The target is a DUF5319 domain-containing protein from Umezawaea.

Target sequence: MAEPEEDHEHPELGDEERAELVGDLSDLAVYQALLEPGGVRGIVVDCGECEEPHFHDWALLRASLEQLLHDGRMRPHEPAYDPDPSSYVTWEYCRGYADGVTASEEAR

Starting nanobody, numbered sequentially: QVQLVETGGGLVQPGGSLRLSCTASGYVIFYISNNWVRQAPGKGLEWLSGIGGIFGSIYYVDSVKGRFTISRDNAKNTLYLQMNSLQPDDTAVYFCARSGSRRPGEDLDYWGQGTQVTVSS

Modelled complex:
């Protein structure tokens, strides 16, 4: 069995890594607020190690990021139960959507 | 002390393949956006590809899409660029670079020394 049960030594989270995670949490809250009312249930992530996409509901993803920020451990993949792929969007889609909303508001 | 070290460059014939590696130290690549950029002889810098933090969003410039694949190994803190179907105009010094912003390709603040790729018959 070559797969490690105990994580390899992980680099300590520095100030820059923590700041990135805090920014991700802030962005996630904005994306959920903008997209959840229209029926988007969460984020889809293409796992480079896996053969299939992973679907994360908004609340589960937020909890995973909060745990990562607090204890520095990578979370196992935890896909949504029986996901409808059309209800999930990529992170870059969310960013583009939010940027578009901001641009429209500033143009008024 | 942030350091980035590229390896894997060399001489290859047209149509060939190379895989570049970039080992980072002083930060954790999983959380921060990382990029590949090249500079052909006598030309400016050309951004090629980036991979964003924990969501792993991947971006390519159109000219390499389908031929180049960015990836990373978070356990080794190493970024990769698999280059296939290489053409003579891919000849350049290839750099890995870290983004200072939350978006790949923006505010590249730390750079490796570069590795030479030469494609010639």
């Amino acid at each position: 069995m070559a797969e490690p049960e105990e994580d390899h030594e992980h680099p300590e989270l520095g100030d820059e890594e923590r700041a990135e995670l805090v920014g991700d949490l802030s962005d996630l809250a904005v994306y959920q607020a903008l997209l959840e009312p229209g029926g988007v249930r969460g984020i889809v992530v293409d796992c480079g190690e896996c053969e299939e996409p992973h679907f994360h509901d908004w609340a589960l993803l937020r909890a995973s990021l909060e745990q990562l920020l607090h204890d520095g451990r990578m979370r196992p993949h935890e896909p949504a139960y029986d996901p409808d792929p059309s209800s999930y969007v990529t992170w870059e889609y969310c960013r583009g959507y939010a940027d578009g909303v901001t641009a429209s508001e500033e143009a008024r | 002390q942030v350091q980035l070290v590229e390896t894997g460059g060399g001489l290859v014939q047209p149509g060939g393949s190379l895989r570049l590696s970039c080992t980072a130290s002083g930060y954790v690549i999983f959380y921060i956006s990382n990029n590949w950029v090249r500079q052909a002889p006598g030309k400016g810098l050309e951004w090629l590809s980036g991979i964003g933090g924990i969501f792993g969003s991947i971006y390519y410039v159109d000219s390499v899409k389908g031929r180049f694949t960015i990836s990373r190994d978070n356990a080794k803190n190493t970024l990769y660029l698999q280059m296939n179907s290489l053409q003579p105009d891919d000849t350049a010094v290839y750099f890995c670079a870290r983004s200072g912003s939350r978006r790949p390709g923006e505010d590249l603040d730390y750079w490796g020394q570069g590795t030479q790729v030469t494609v010639s018959s």

All structures and binding outcomes here come from computation, not measurement.

## Variant 1

Q: How does the starting binder fare with V28I+F55Y+P104L, one change in each CDR?

A: It scores far below the start, which remains the incumbent. Originally, V28 touches target P11 and E17, F55 rests against target D24, L61 and W91, and P104 grazes target R95. The variant cannot be placed reliably, so no single change can be blamed.

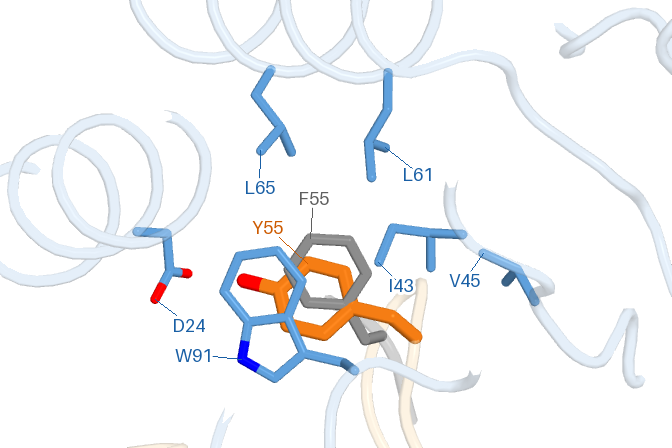
F55Y is shown with the old side chain gray, the new one orange, and target residues including D24, L61 and W91 blue. Throughout, dashed lines are the polar contacts of just the one model drawn; the text counts only contacts that most of the models share.

## Variant 2

Q: What does Y31I do in CDR1?

A: It is predicted to boost binding and is carried forward. Isoleucine keeps tyrosine's contacts with target L13, E17 and L21, trading L68 for E20. A compact, branched hydrophobe may fit this largely helical surface better.

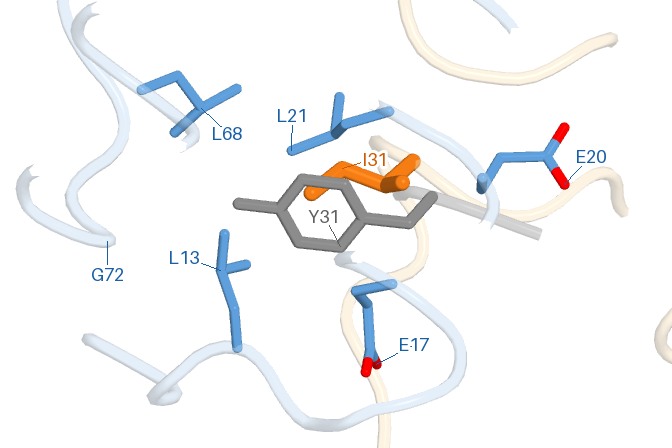
Y31I appears with target L13, E17, E20, L21 and L68.

## Variant 3

Q: How does Y59W in CDR2 compare with the incumbent?

A: The two score about level, and the change is dropped. Both rings lie against target E92, so the larger one finds no new partner.

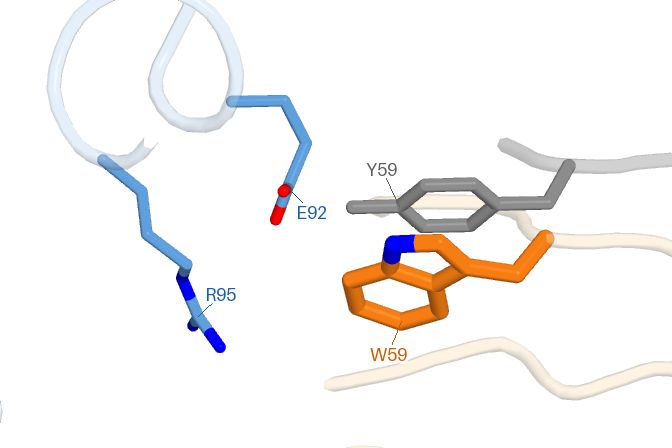
Y59W is drawn beside target E92 and R95.

## Variant 4

Q: What about Y59F at the same position?

A: Predicted binding is essentially unchanged, and Y59 stays. Phenylalanine preserves the contact with target E92, suggesting that the hydroxyl is dispensable.

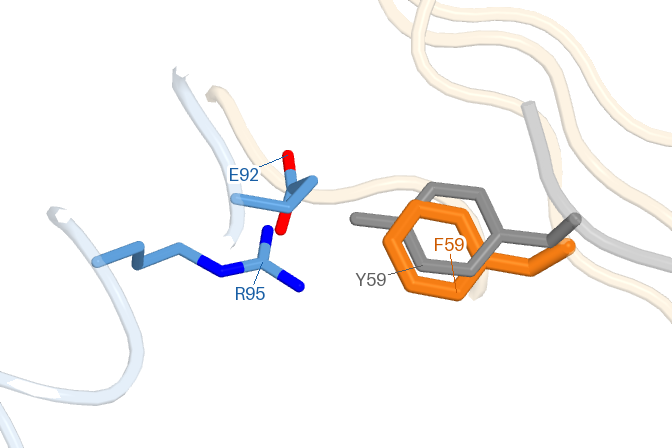
Y59F is drawn beside target E92 and R95.

## Variant 5

Q: What follows from Y27N+Y59R, in CDR1 and CDR2?

A: The pair is predicted to diminish binding sharply and is discarded. In the incumbent, Y27 skims target E17 and Y59 leans on target E92; the variant has no dependable placement. Losing the ring at 59 may matter, but that effect is not isolated.

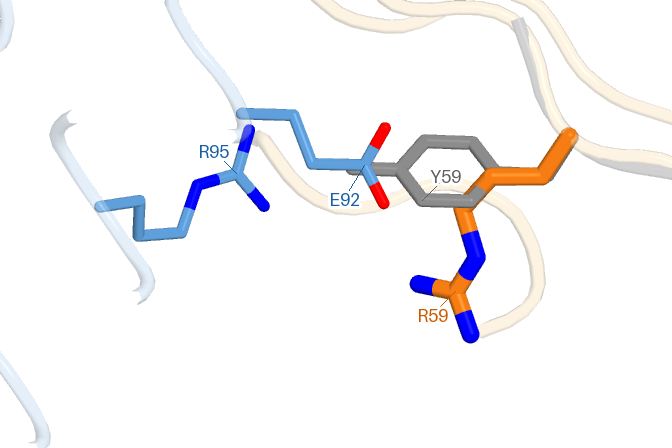
Y59R is overlaid on the incumbent's pose near target E92 and R95.

## Variant 6

Q: What does F55Y in CDR2 do alone?

A: It scores far below the incumbent and is rejected. F55 sits against target D24, L61 and W91, and adding a hydroxyl leaves no convincing complex. This partly hydrophobic site probably tolerates the extra length or polarity poorly, which could also account for variant 1.

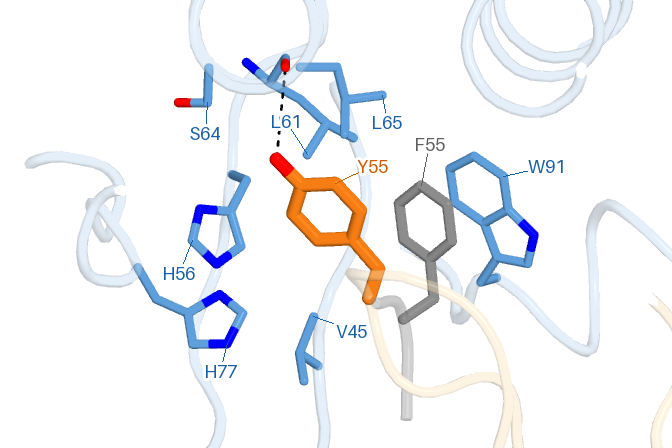
F55Y appears among target V45, L61, L65 and W91.

## Variant 7

Q: Where does Y27R+F30L+I32L, all in CDR1, rank?

A: Far below the incumbent, which stands. Before the changes, Y27 brushes target E17, F30 meets target M74, and I32 lies along target E16 and E17. With no trustworthy structure afterward, the contacts cannot identify the cause.

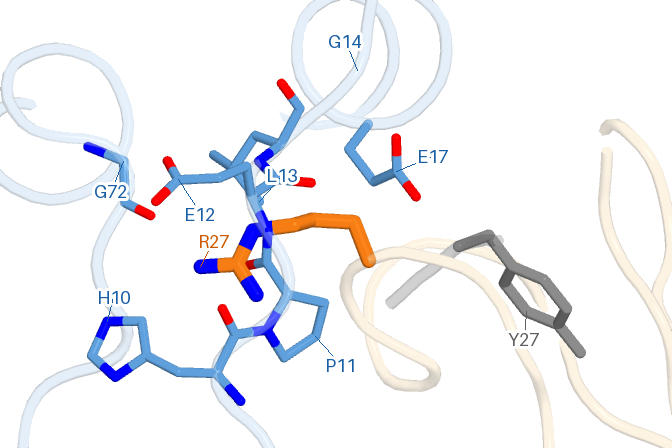
Y27R is superimposed on the incumbent's pose near target P11, L13 and E17.

## Variant 8

Q: What is the effect of V28A+G56K+I58K, across CDR1 and CDR2?

A: The variant scores above the incumbent and replaces it. Where glycine had no stable partner, K56 forms salt bridges with target E20 and D24 and rests on W91, though it approaches the positive R95. A28 loses packing against target E17 but keeps its backbone hydrogen bond there. Position 58 stays peripheral, grazing target G48 instead of E92.

Pairing lysine with the acidic helix plausibly drives the gain, although no variant tests it alone. Binder F30, I31 and I54 also gain contact with target L68, while some packing elsewhere is lost.

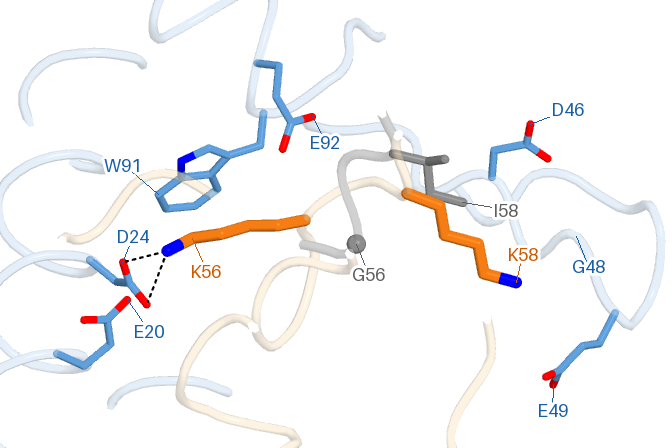
G56K+I58K is shown with target E20, D24, G48, W91 and E92.

## Variant 9

Q: How does I54Y in CDR2 fare?

A: It roughly ties the incumbent and is not kept. Isoleucine touches target L68 and M74, whereas tyrosine retains only M74. Neighboring binder F55 also exchanges partners, so gains and losses may cancel.

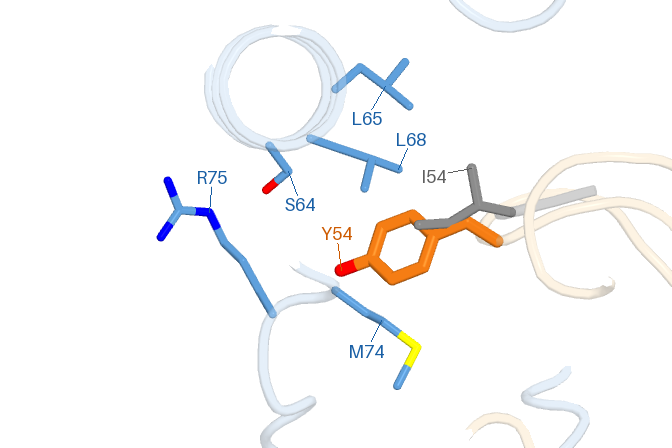
I54Y appears near target L65, L68 and M74.

## Variant 10

Q: What happens with A28R+F55A, in CDR1 and CDR2?

A: Together they are predicted to boost binding, giving a new incumbent. R28 keeps the backbone hydrogen bond to target E17 and adds a salt bridge to it, packing against L13 and E17, and a hydrogen bond to the P11 backbone. F55 had touched target V45, H56, L61, S64 and L65; alanine reaches only L61.

Arginine suits the acidic patch, and the smaller residue at 55 may let the binder settle differently, since framework R72 gains a backbone hydrogen bond with target G48. Neither change can take sole credit.

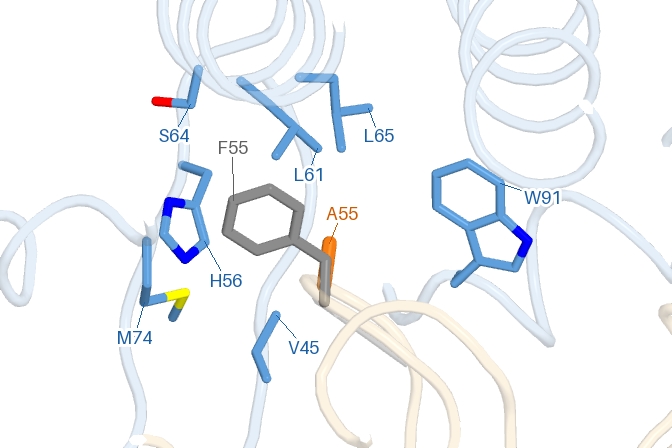
F55A is drawn with target V45, H56, L61, S64 and L65.

## Variant 11

Q: What does R98Y+R102L+R103F do in CDR3?

A: Predicted binding is greatly diminished, so the arginines stay. In the incumbent, salt bridges join R98 to target E16, R102 to target D24 and D27, and R103 to target D99. Uncharged replacements cannot form these pairs, a likely reason no reliable complex emerges.

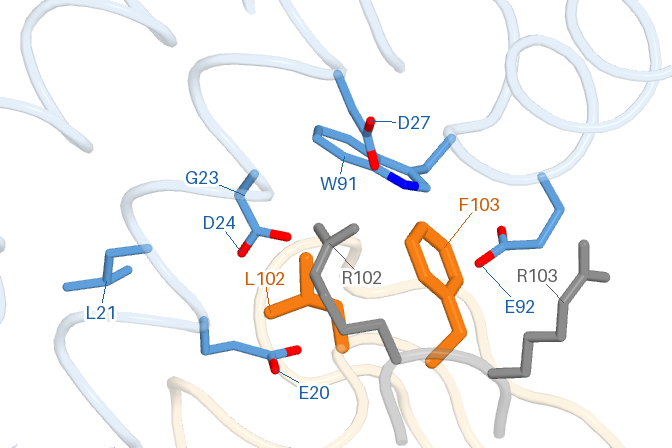
R102L+R103F is laid onto the incumbent's pose near target E20, D24, D27 and W91.

## Variant 12

Q: How does S57R in CDR2 compare?

A: It scores below the incumbent and is dropped. Serine's hydrogen bonds to target E92 give way to a salt bridge with D46 and contact with T90. Framework N74 also loses a hydrogen bond to target E49. The new charge pair apparently fails to repay these losses.

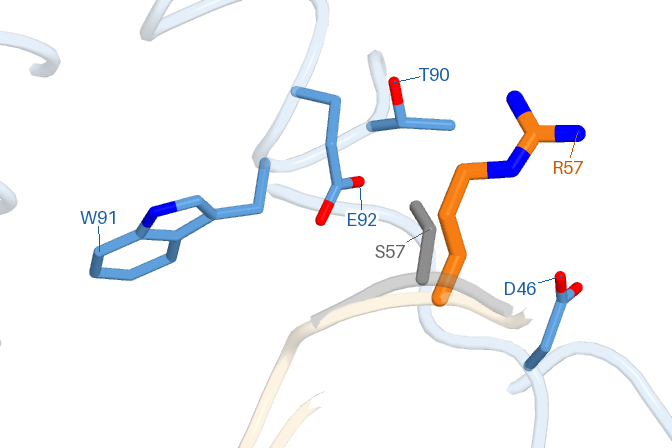
S57R is shown beside target D46, T90 and E92.

## Variant 13

Q: What comes of S33I in CDR1?

A: Predicted binding holds steady, and S33 remains. Serine has no consistent target contact and isoleucine only just reaches target E20, suggesting a marginal position.

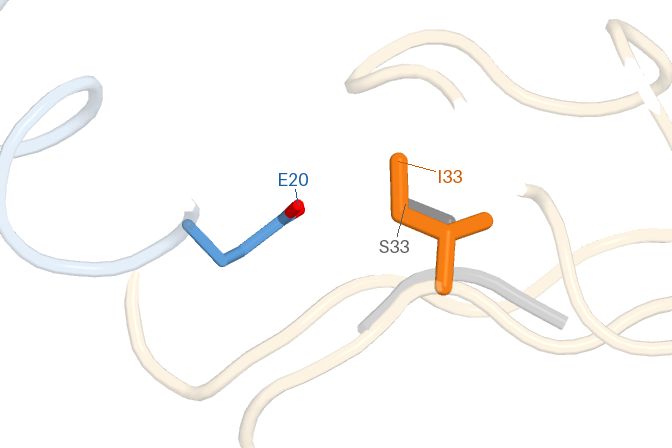
S33I appears beside target E20.

## Variant 14

Q: Where does I51Y in CDR2 rank?

A: Below the incumbent, so I51 is retained. Isoleucine scarcely reaches target G48, and tyrosine has no lasting partner. The cost may be indirect, because binder I31, I54 and A55 lose their respective contacts with target L68, M74 and L61, despite some new packing elsewhere.

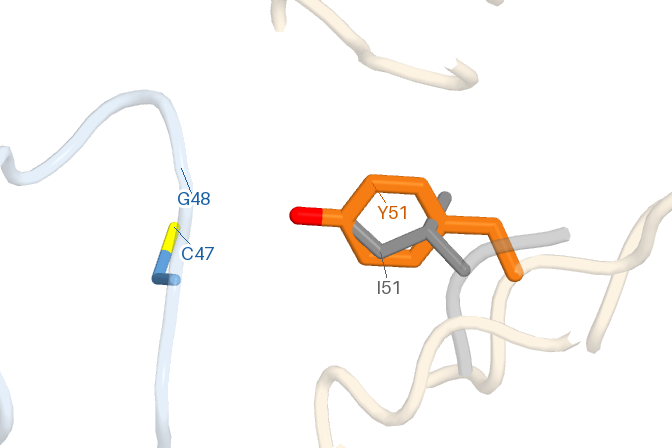
I51Y is drawn near target C47 and G48.

## Variant 15

Q: What does F30L in CDR1 do alone?

A: It scores about even with the incumbent and is not adopted. Leucine keeps phenylalanine's contact with target M74 but misses L68, and binder R28 loses some contacts. A smaller hydrophobe seems sufficient here.

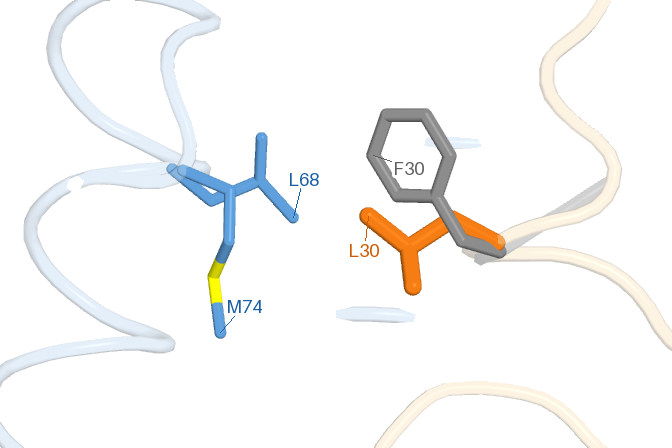
F30L appears with target L68 and M74.

## Variant 16

Q: How does I32A+R102G, in CDR1 and CDR3, fare?

A: It is predicted to diminish binding severely and is discarded. The changes strip away I32's bulk against target E16, E17 and E20, and R102's salt bridges to target D24 and D27. No credible placement remains, and either loss could be responsible.

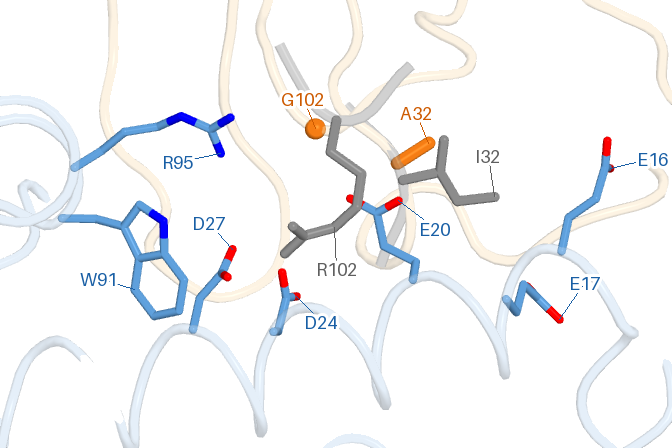
I32A+R102G is overlaid on the incumbent's pose near target E16, E17, E20, D24 and D27.

## The resulting design

The best design is variant 10, carrying V28R+Y31I+F55A+G56K+I58K relative to the start. It scores far above the start, with moderate confidence in its predicted interface.

Final sequence: QVQLVETGGGLVQPGGSLRLSCTASGYRIFIISNNWVRQAPGKGLEWLSGIGGIAKSKYYVDSVKGRFTISRDNAKNTLYLQMNSLQPDDTAVYFCARSGSRRPGEDLDYWGQGTQVTVSS

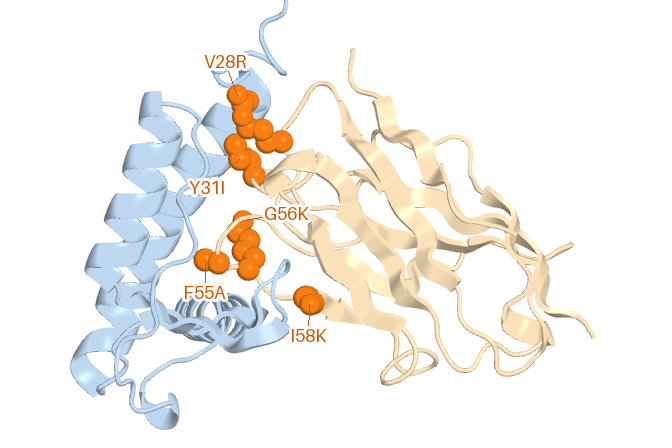
The final complex shows the target in pale blue and the binder in pale orange, with changed side chains as orange spheres.

The predictions favor positive side chains facing the target's acidic helix from E16 to D27, supplied by binder R28, K56, R98 and R102, with R103 reaching target D99. That evidence comes from grouped changes, and placement matters: at binder position 57, serine hydrogen-bonded to target E92 outperforms arginine.

They also favor hydrophobic residues at binder positions 30, 31 and 54 against target L21, L65, L68 and M74, with isoleucine preferred to tyrosine at 31. Position 55 appears to suit a nonpolar residue, even alanine, while 59 accepts every aromatic tried. They argue against tyrosine at 51 or 55, replacing the CDR3 arginines together, and trimming I32 and R102 at once.